Designing a minibinder against an antibiotic biosynthesis monooxygenase

How does a small protein grip a surface made largely of β-strands? Exposed backbone needs hydrogen-bond partners, aromatic and aliphatic side chains offer surface to bury, and nearby charges must keep their water or find a counterpart. This is the problem posed by our target, an antibiotic biosynthesis monooxygenase from Erwiniaceae, or possibly one domain of it.

Target sequence: MSDKSIMVVATFAAATGKGNELYDVLNRCVAPSRLEEGNVHYDLYRSVENSDLFLFHETWKSADAIELHESQPHFQALLAGVKDLLAAPPVITKM

Starting binder, 94 residues: MSYEEAERRINELVEKVLKAKSEEEVERLAEEIGKILKRLRREGKGEIAKLLMKEILEKFGVPAFENEEGRLFYPVPKADEKALIVIKRAYANQ

Predicted starting complex, target first:
Amino acid sequence: MSDKSIMVVATFAAATGKGNELYDVLNRCVAPSRLEEGNVHYDLYRSVENSDLFLFHETWKSADAIELHESQPHFQALLAGVKDLLAAPPVITKM
Amino acid sequence: MSYEEAERRINELVEKVLKAKSEEEVERLAEEIGKILKRLRREGKGEIAKLLMKEILEKFGVPAFENEEGRLFYPVPKADEKALIVIKRAYANQ
């Protein structure tokens, strides 16, 4: 288990016509995630070329911090809220 | 159109956008920027158009993020409003 921080890029693609709805759901997760002790940063981005494409760029202090994040009510609300808004499953890369 | 010529023209237009006092003037100037970027894409110079968009965003103080696939992203919700108009005109009807 590494003591190093972990960077995460999580990409979300909205179903046609659902981009702004997806934005609202994703954006609600930002502030609570930034308040987590294990979070270094948690930033939401929107694609220049495709307004239906979003990503989170995040850094966490440890793998345990990510596990705790995934148990939080705001993360569970994110999962529930995006369920019917996505064109494809999210793509998640941990580095 | 060469990268150097496009960059020169876009730099002049971005200076005008930064100083513009009306939304109508910003829209008009952003349309001109968009025409240059669209011309570059038609000429097969999409990588140059992307580089110039990154430079434009930098001038507006908007930190761009480029993912592994080369897609550009801008931070939300606090994007500069003039920058958003430029983005819109650069990719309208693409």

All structures and outcomes here are computed, with predicted complexes judged at the interface, and none is measured.

At the start, the binder's second strand runs alongside the target, with backbone hydrogen bonds from binder L72, Y74 and V76 to target V48, R46 and L44, respectively. Each mutant is made from the baseline, the best design so far, and compared with it. All changes are in the binder.

1. Does F65Y/I87Y compromise recognition of the target? Prediction: yes, severely. In the baseline, F65 on the binder's first strand rests against target Y45, L55 and H57, while I87 on its fourth helix meets target V48. The mutant cannot be placed reliably, so its contacts are unknown. One change adds a hydroxyl and the other a whole ring, but this pair alone cannot tell us which matters.

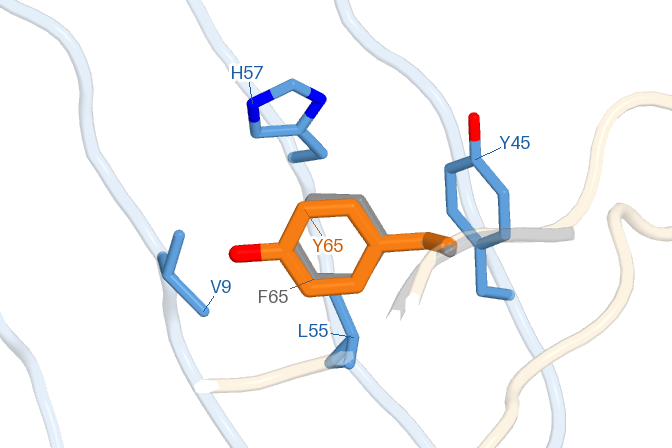
F65Y near target V9, Y45, L55 and H57, with the old side chain in gray, the new one in orange and target residues in blue. In every panel, a dashed line is a polar contact in that particular model; the text follows the consensus of the predictions, so the two can differ.

2. Does P63Y/Y74F help or hurt? Prediction: it hurts badly. Binder P63, in a loop, only grazes target Y45, whereas Y74 lies against target R46, S47 and V48. No dependable bound arrangement emerges. Phenylalanine could still make the backbone bond, so the cause may be the missing hydroxyl or the loss of proline's restraint on the loop. We keep the starting design.

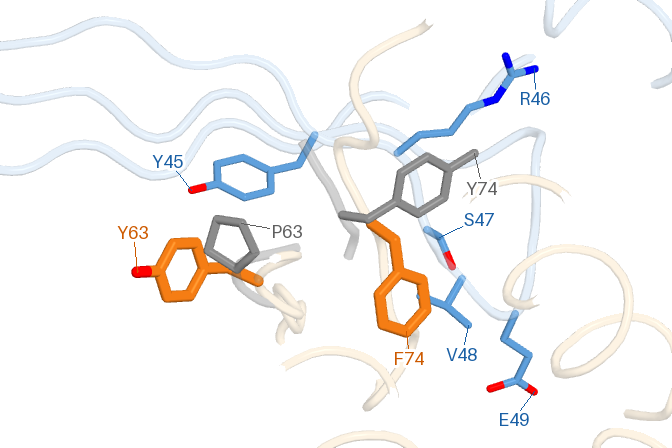
P63Y/Y74F laid onto the earlier pose, with target Y45, R46, S47, V48 and E49.

3. True or false: compared with the baseline, F65R/I87V changes binding very little. Prediction: false; binding deteriorates sharply. Binder R65 still reaches target Y45 and H57 but loses the contact with L55, while the shorter V87 still touches target V48. A flexible, charged side chain plausibly covers a leucine less well than a ring does, though trimming position 87 may also contribute.

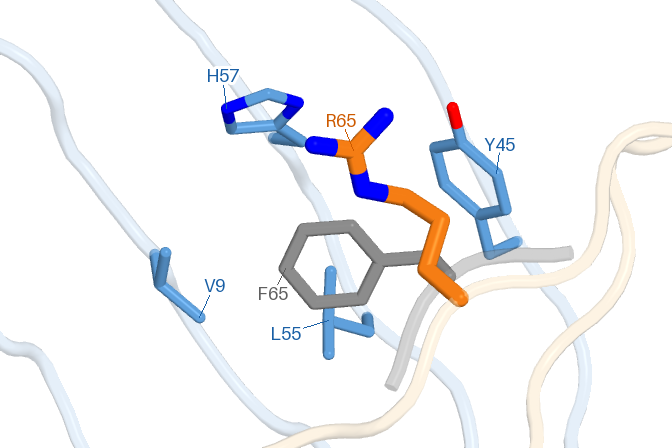
F65R with target V9, Y45, L55 and H57.

4. Does the L57I/I87V mutant enhance binding? Prediction: no, it greatly reduces binding. Binder L57, in the third helix, only brushes target V48, which I87 contacts more fully. Both changes look mild, yet the mutant's position on the target becomes uncertain. The contacts do not explain this, although altered branching and size could disturb how the binder's helices fit together.

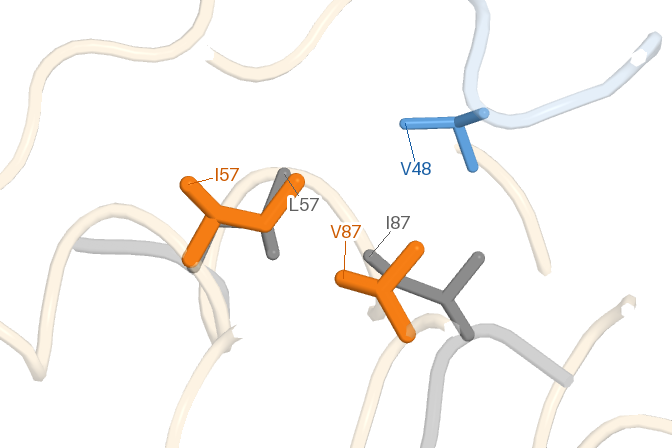
L57I/I87V with target V48.

5. Does F65L/V76I compromise recognition of the target? Prediction: no, recognition is about the same. Binder L65 keeps the ring's partners, target Y45, L55 and H57. In the loop after the second strand, I76 preserves the backbone bond to target L44 and the contacts with Y23, L44 and Y45, and also touches R46 and F54. These hydrophobic replacements appear tolerated together, but with no clear gain, the baseline stays.

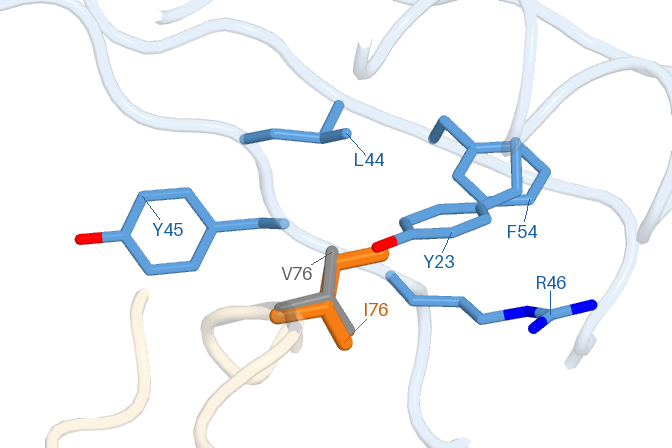
V76I with target Y23, L44, Y45, R46 and F54.

6. Does F65Y/P75N help or hurt? Prediction: it helps greatly. Binder Y65 retains the contacts with target Y45, L55 and H57. At the end of the second strand, N75 touches target Y45 as proline did and adds a hydrogen bond to the backbone of target L44, a residue that binder P77 now contacts too. The polar amide and freer backbone may help the strand settle, but neither change is tested alone. Since Y65 is compatible with a good predicted interface, suspicion in mutant 1 shifts toward I87Y. F65Y/P75N becomes the baseline.

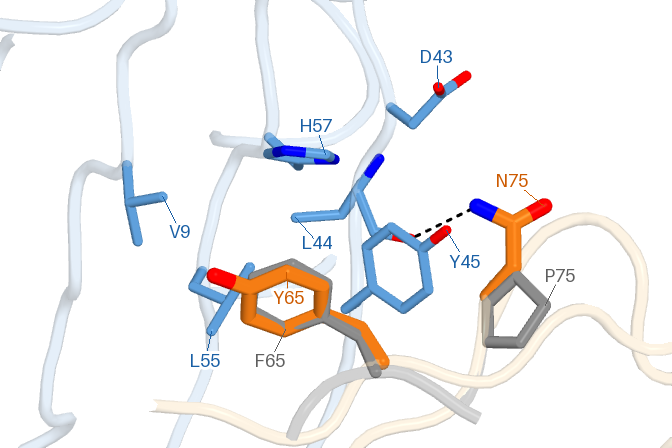
F65Y/P75N with target V9, D43, L44, Y45, L55 and H57.

7. True or false: compared with the new baseline, P63L/A64R changes binding very little. Prediction: false; binding falls steeply. Binder P63 and A64, where a loop enters the first strand, have only marginal contact with target Y45, and the mutant yields no trustworthy complex. As in mutant 2, replacing P63 accompanies a large loss, so these small residues may matter for the binder's own shape.

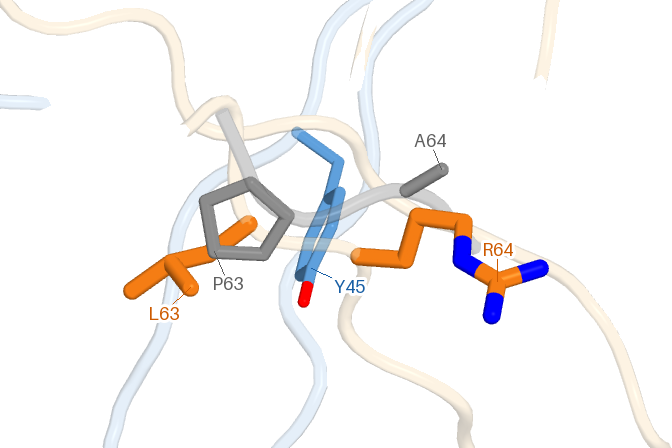
P63L/A64R laid onto the earlier pose, with target Y45.

8. Does the F73L/Y74W mutant enhance binding? Prediction: no, it weakens binding considerably. Binder F73 spans target Y45, R46, S47, L53, F54 and L55, and its neighbor Y74 covers target R46 through V48. With one side chain shrunk and the other enlarged, the binder finds no convincing placement. Shape probably matters here beyond simple hydrophobicity.

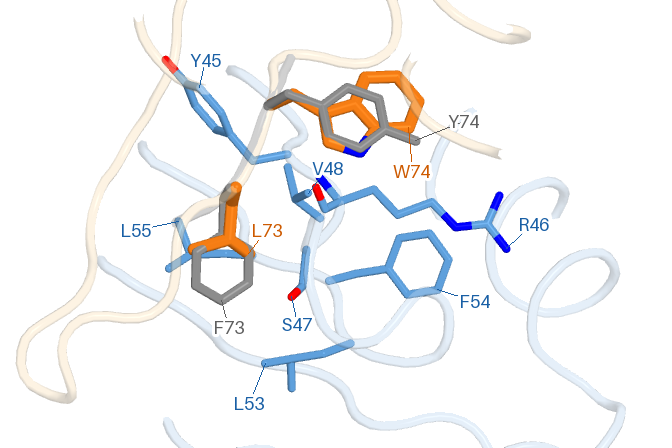
F73L/Y74W with target Y45, R46, S47, V48, L53, F54 and L55.

9. Does Y65I/R71M compromise recognition of the target? Prediction: yes, recognition is plainly poorer. Binder I65 keeps target Y45 and L55 but no longer reaches H57. M71, on the second strand, retains arginine's contact with target L53 and adds E49, to which binder L72 gains a backbone hydrogen bond. However, binder V76 and P77 lose their packing against target L44. The gains at one end of the strand apparently fail to repay the losses elsewhere.

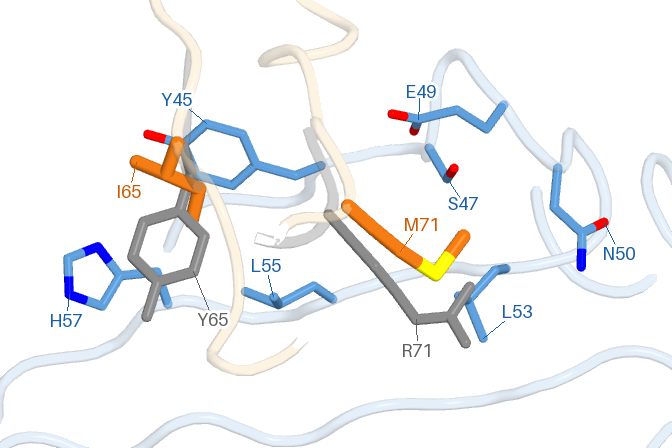
Y65I/R71M with target Y45, S47, E49, N50, L53, L55 and H57.

10. Does Y65P/Y74G help or hurt? Prediction: it hurts a great deal. The binder gives up the ring against target Y45, L55 and H57 and the ring against R46, S47 and V48, and the resulting complex is too uncertain to read. Proline lacks a backbone NH and glycine is very flexible, so both strands may be destabilized as well as stripped of contact surface.

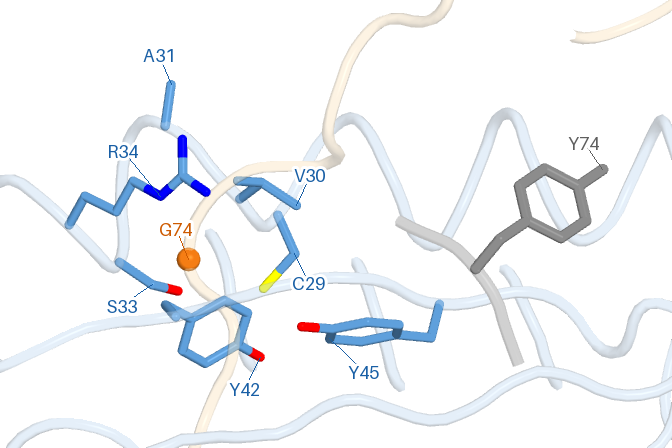
Y74G in the mutant laid onto the earlier pose, with target C29, V30, A31, S33, R34, Y42 and Y45.

11. True or false: compared with the baseline, L72M/P77V changes binding very little. Prediction: false; binding is much worse. Binder M72 still touches target V48 but loses leucine's backbone bond to it. V77 meets target T93 and M95 instead of L44. Binder N75 also loses its bond to target L44, and V76 its contacts with target Y45 and R46. The strand seems to loosen at both ends, so the baseline stands.

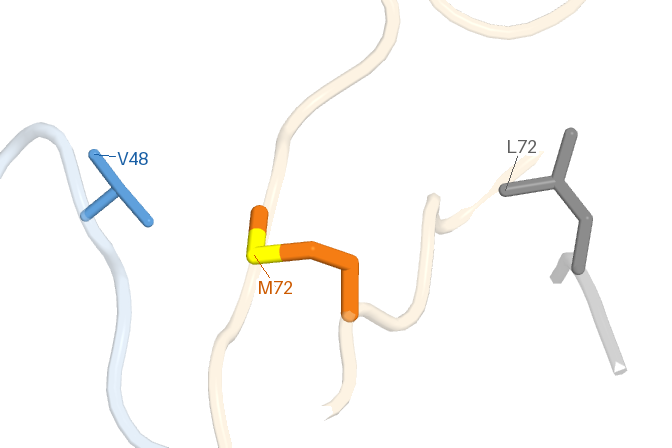
L72M with target V48, the old binder laid onto the new pose.

12. Does the F73M/Y74V mutant enhance binding? Prediction: no, it reduces binding substantially. Binder M73 keeps target Y45, R46 and S47 but lets go of L53, F54 and L55. V74 preserves the backbone bond to target R46, yet packs only against V48. Binder N75 and V76 lose their bonds to target L44, and Y65 leaves target H57. New contacts, binder L72 to target E49 and binder P77 to target Y23, apparently cannot replace the broad coverage of the rings.

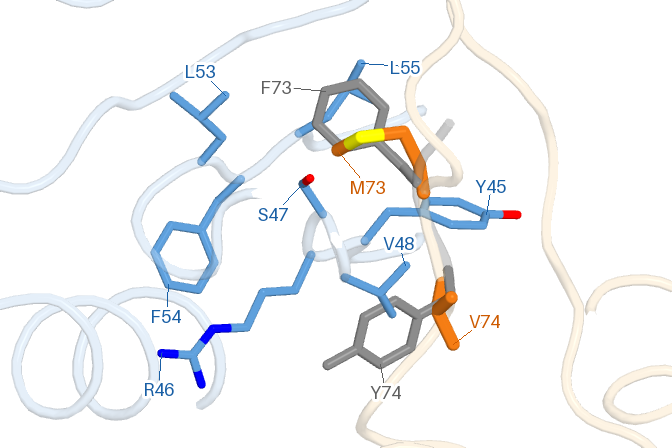
F73M/Y74V with target Y45, R46, S47, V48, L53, F54 and L55.

13. Does L72Y/I87F compromise recognition of the target? Prediction: yes, heavily. Both original side chains nestle against target V48. Binder Y72 keeps the backbone bond but loses that packing, and F87 makes only glancing contact. Binder M53 now touches target V48, while binder P77 leaves target L44. Larger side chains give less contact here, suggesting that rings fit poorly around this valine.

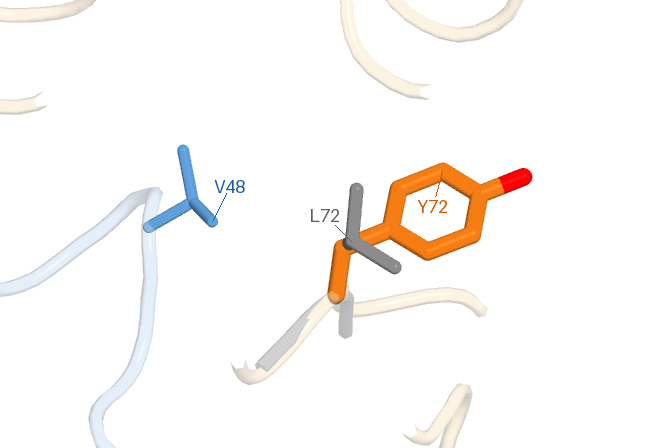
L72Y with target V48.

14. Does R71L/F73Y help or hurt? Prediction: it hurts markedly. Binder L71 merely skims target E49 and L53, whereas arginine lay against L53. Y73 keeps all of phenylalanine's partners. As in mutant 9, which also replaces R71, binder L72 gains a bond to target E49 while V76 and P77 lose packing with target L44. Removing arginine may shift the strand, and burying the new hydroxyl could cost something too.

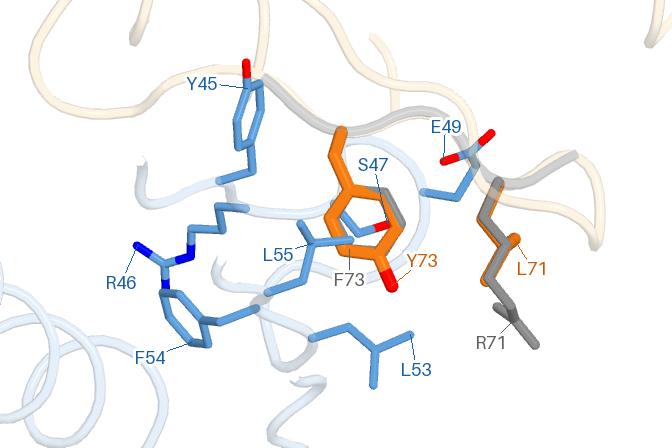
R71L/F73Y with target Y45, R46, S47, E49, L53, F54 and L55.

15. True or false: compared with the baseline, A64L/N75I changes binding very little. Prediction: false; binding drops a long way, and the binder sits differently. Position 64, formerly at the fringe of target Y45, now packs against target V48 and makes backbone hydrogen bonds with V48 and E49. Binder I75 loses asparagine's contacts with target L44 and Y45 and only just reaches V9. The new bonds seem to belong to a poorer arrangement overall.

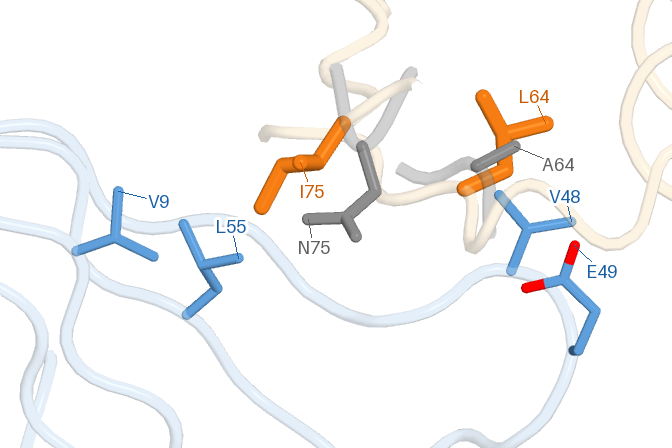
A64L/N75I with target V9, V48, E49 and L55, the old binder laid onto the new pose.

16. Does the Y65V/F73Q mutant enhance binding? Prediction: no, it leaves binding far weaker. Binder Y65 and F73 both cover target Y45 and L55, and without them no reliable complex is found. A short valine and a polar glutamine are probably poor covers for this largely hydrophobic patch.

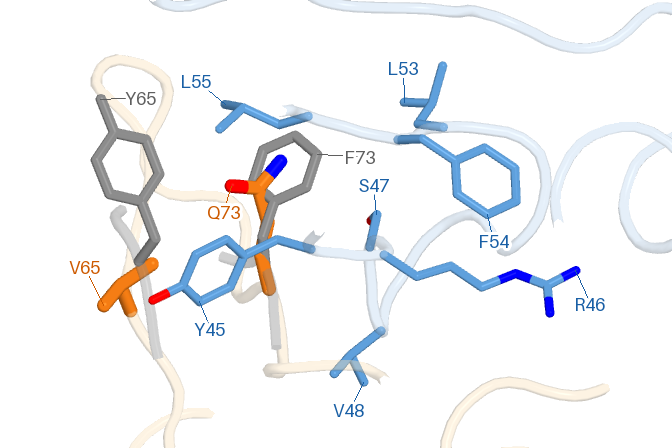
Y65V/F73Q with target Y45, R46, S47, V48, L53, F54 and L55.

17. Does R71L/N75Y compromise recognition of the target? Prediction: yes, to a large degree. The changes replace binder R71, beside target L53, and N75, which touches target Y45 and bonds to the L44 backbone. Where the mutant sits is unresolved. Tyrosine may be too bulky at 75, but R71L also appeared in mutant 14 and could account for the loss.

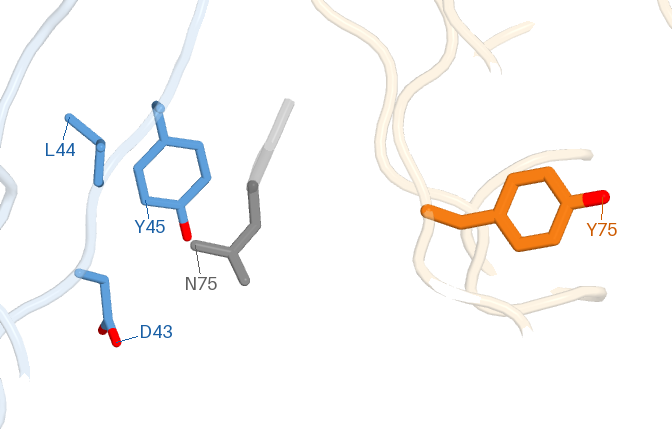
N75Y in the mutant laid onto the earlier pose, with target D43, L44 and Y45.

18. Does P77E/A92E help or hurt? Prediction: it helps, clearly. Binder E77 trades proline's contact with target L44 for a salt bridge to target R34, though it also comes near the like-charged target D43. Loop position 92 has no lasting target contact before or after. Binder L72 gains the bond to target E49, while N75 loses its bond to target L44, so that bond appears dispensable here. The salt bridge is the likeliest source of the gain, but an indirect effect of E92 cannot be excluded. Both changes are kept.

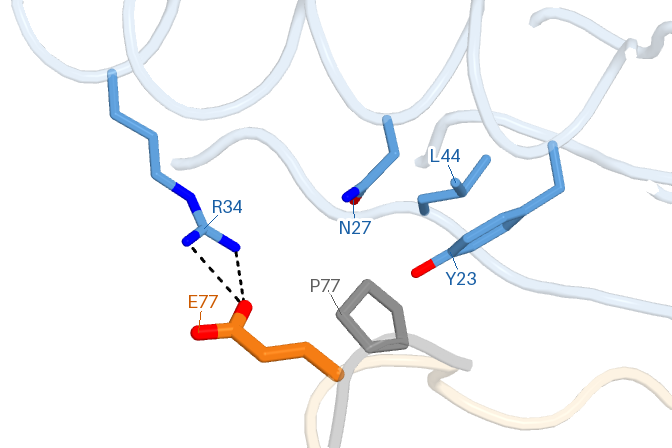
P77E with target Y23, N27, R34 and L44.

The best design overall is mutant 18, carrying F65Y/P75N/P77E/A92E. Its modelled interface is confident, and it is predicted to bind far better than the starting design.

Final binder: MSYEEAERRINELVEKVLKAKSEEEVERLAEEIGKILKRLRREGKGEIAKLLMKEILEKFGVPAYENEEGRLFYNVEKADEKALIVIKRAYENQ

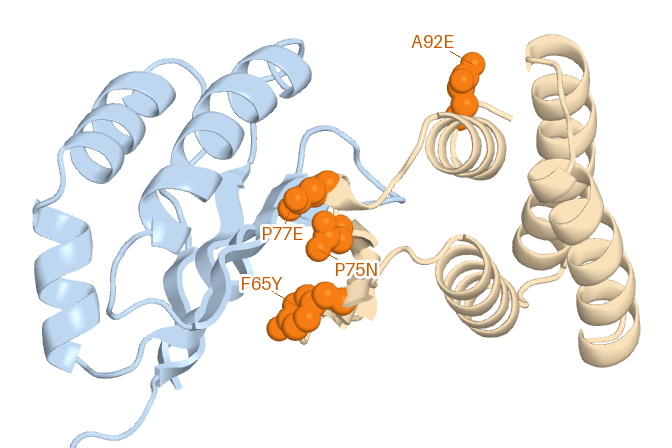
The whole final complex, with the target in pale blue, the binder in pale orange and side chains that differ from the start as orange spheres.

So what does this target want? Because the changes came in pairs, preferences at single positions remain inferences. The predictions favor a binder strand whose positions 72, 74 and 76 pair with the backbone of target V48, R46 and L44. They favor phenylalanine at binder 73, spanning target Y45 through L53 and L55, and tyrosine at 74, lying along target R46 to V48. Binder 65 suits a side chain that reaches target Y45, L55 and H57 together, as tyrosine, phenylalanine and leucine do. Binder 76 suits valine or isoleucine against target Y23.

Around target V48, the predictions favor the aliphatic L72 and I87 of the binder, with Y91 alongside. At the strand's ends, they favor keeping binder R71 beside target L53, with asparagine at 75 and glutamate at 77, within reach of target R34.

They disfavor losing the rings at binder 73 and 74, crowding target V48 with further rings, placing large hydrophobic residues at 75, and enlarging P63 or A64. An added hydrogen bond is no guarantee either: the one from binder L72 to target E49 appears in both better and worse mutants, and accompanies a predicted gain only where the central packing and strand pairing survive.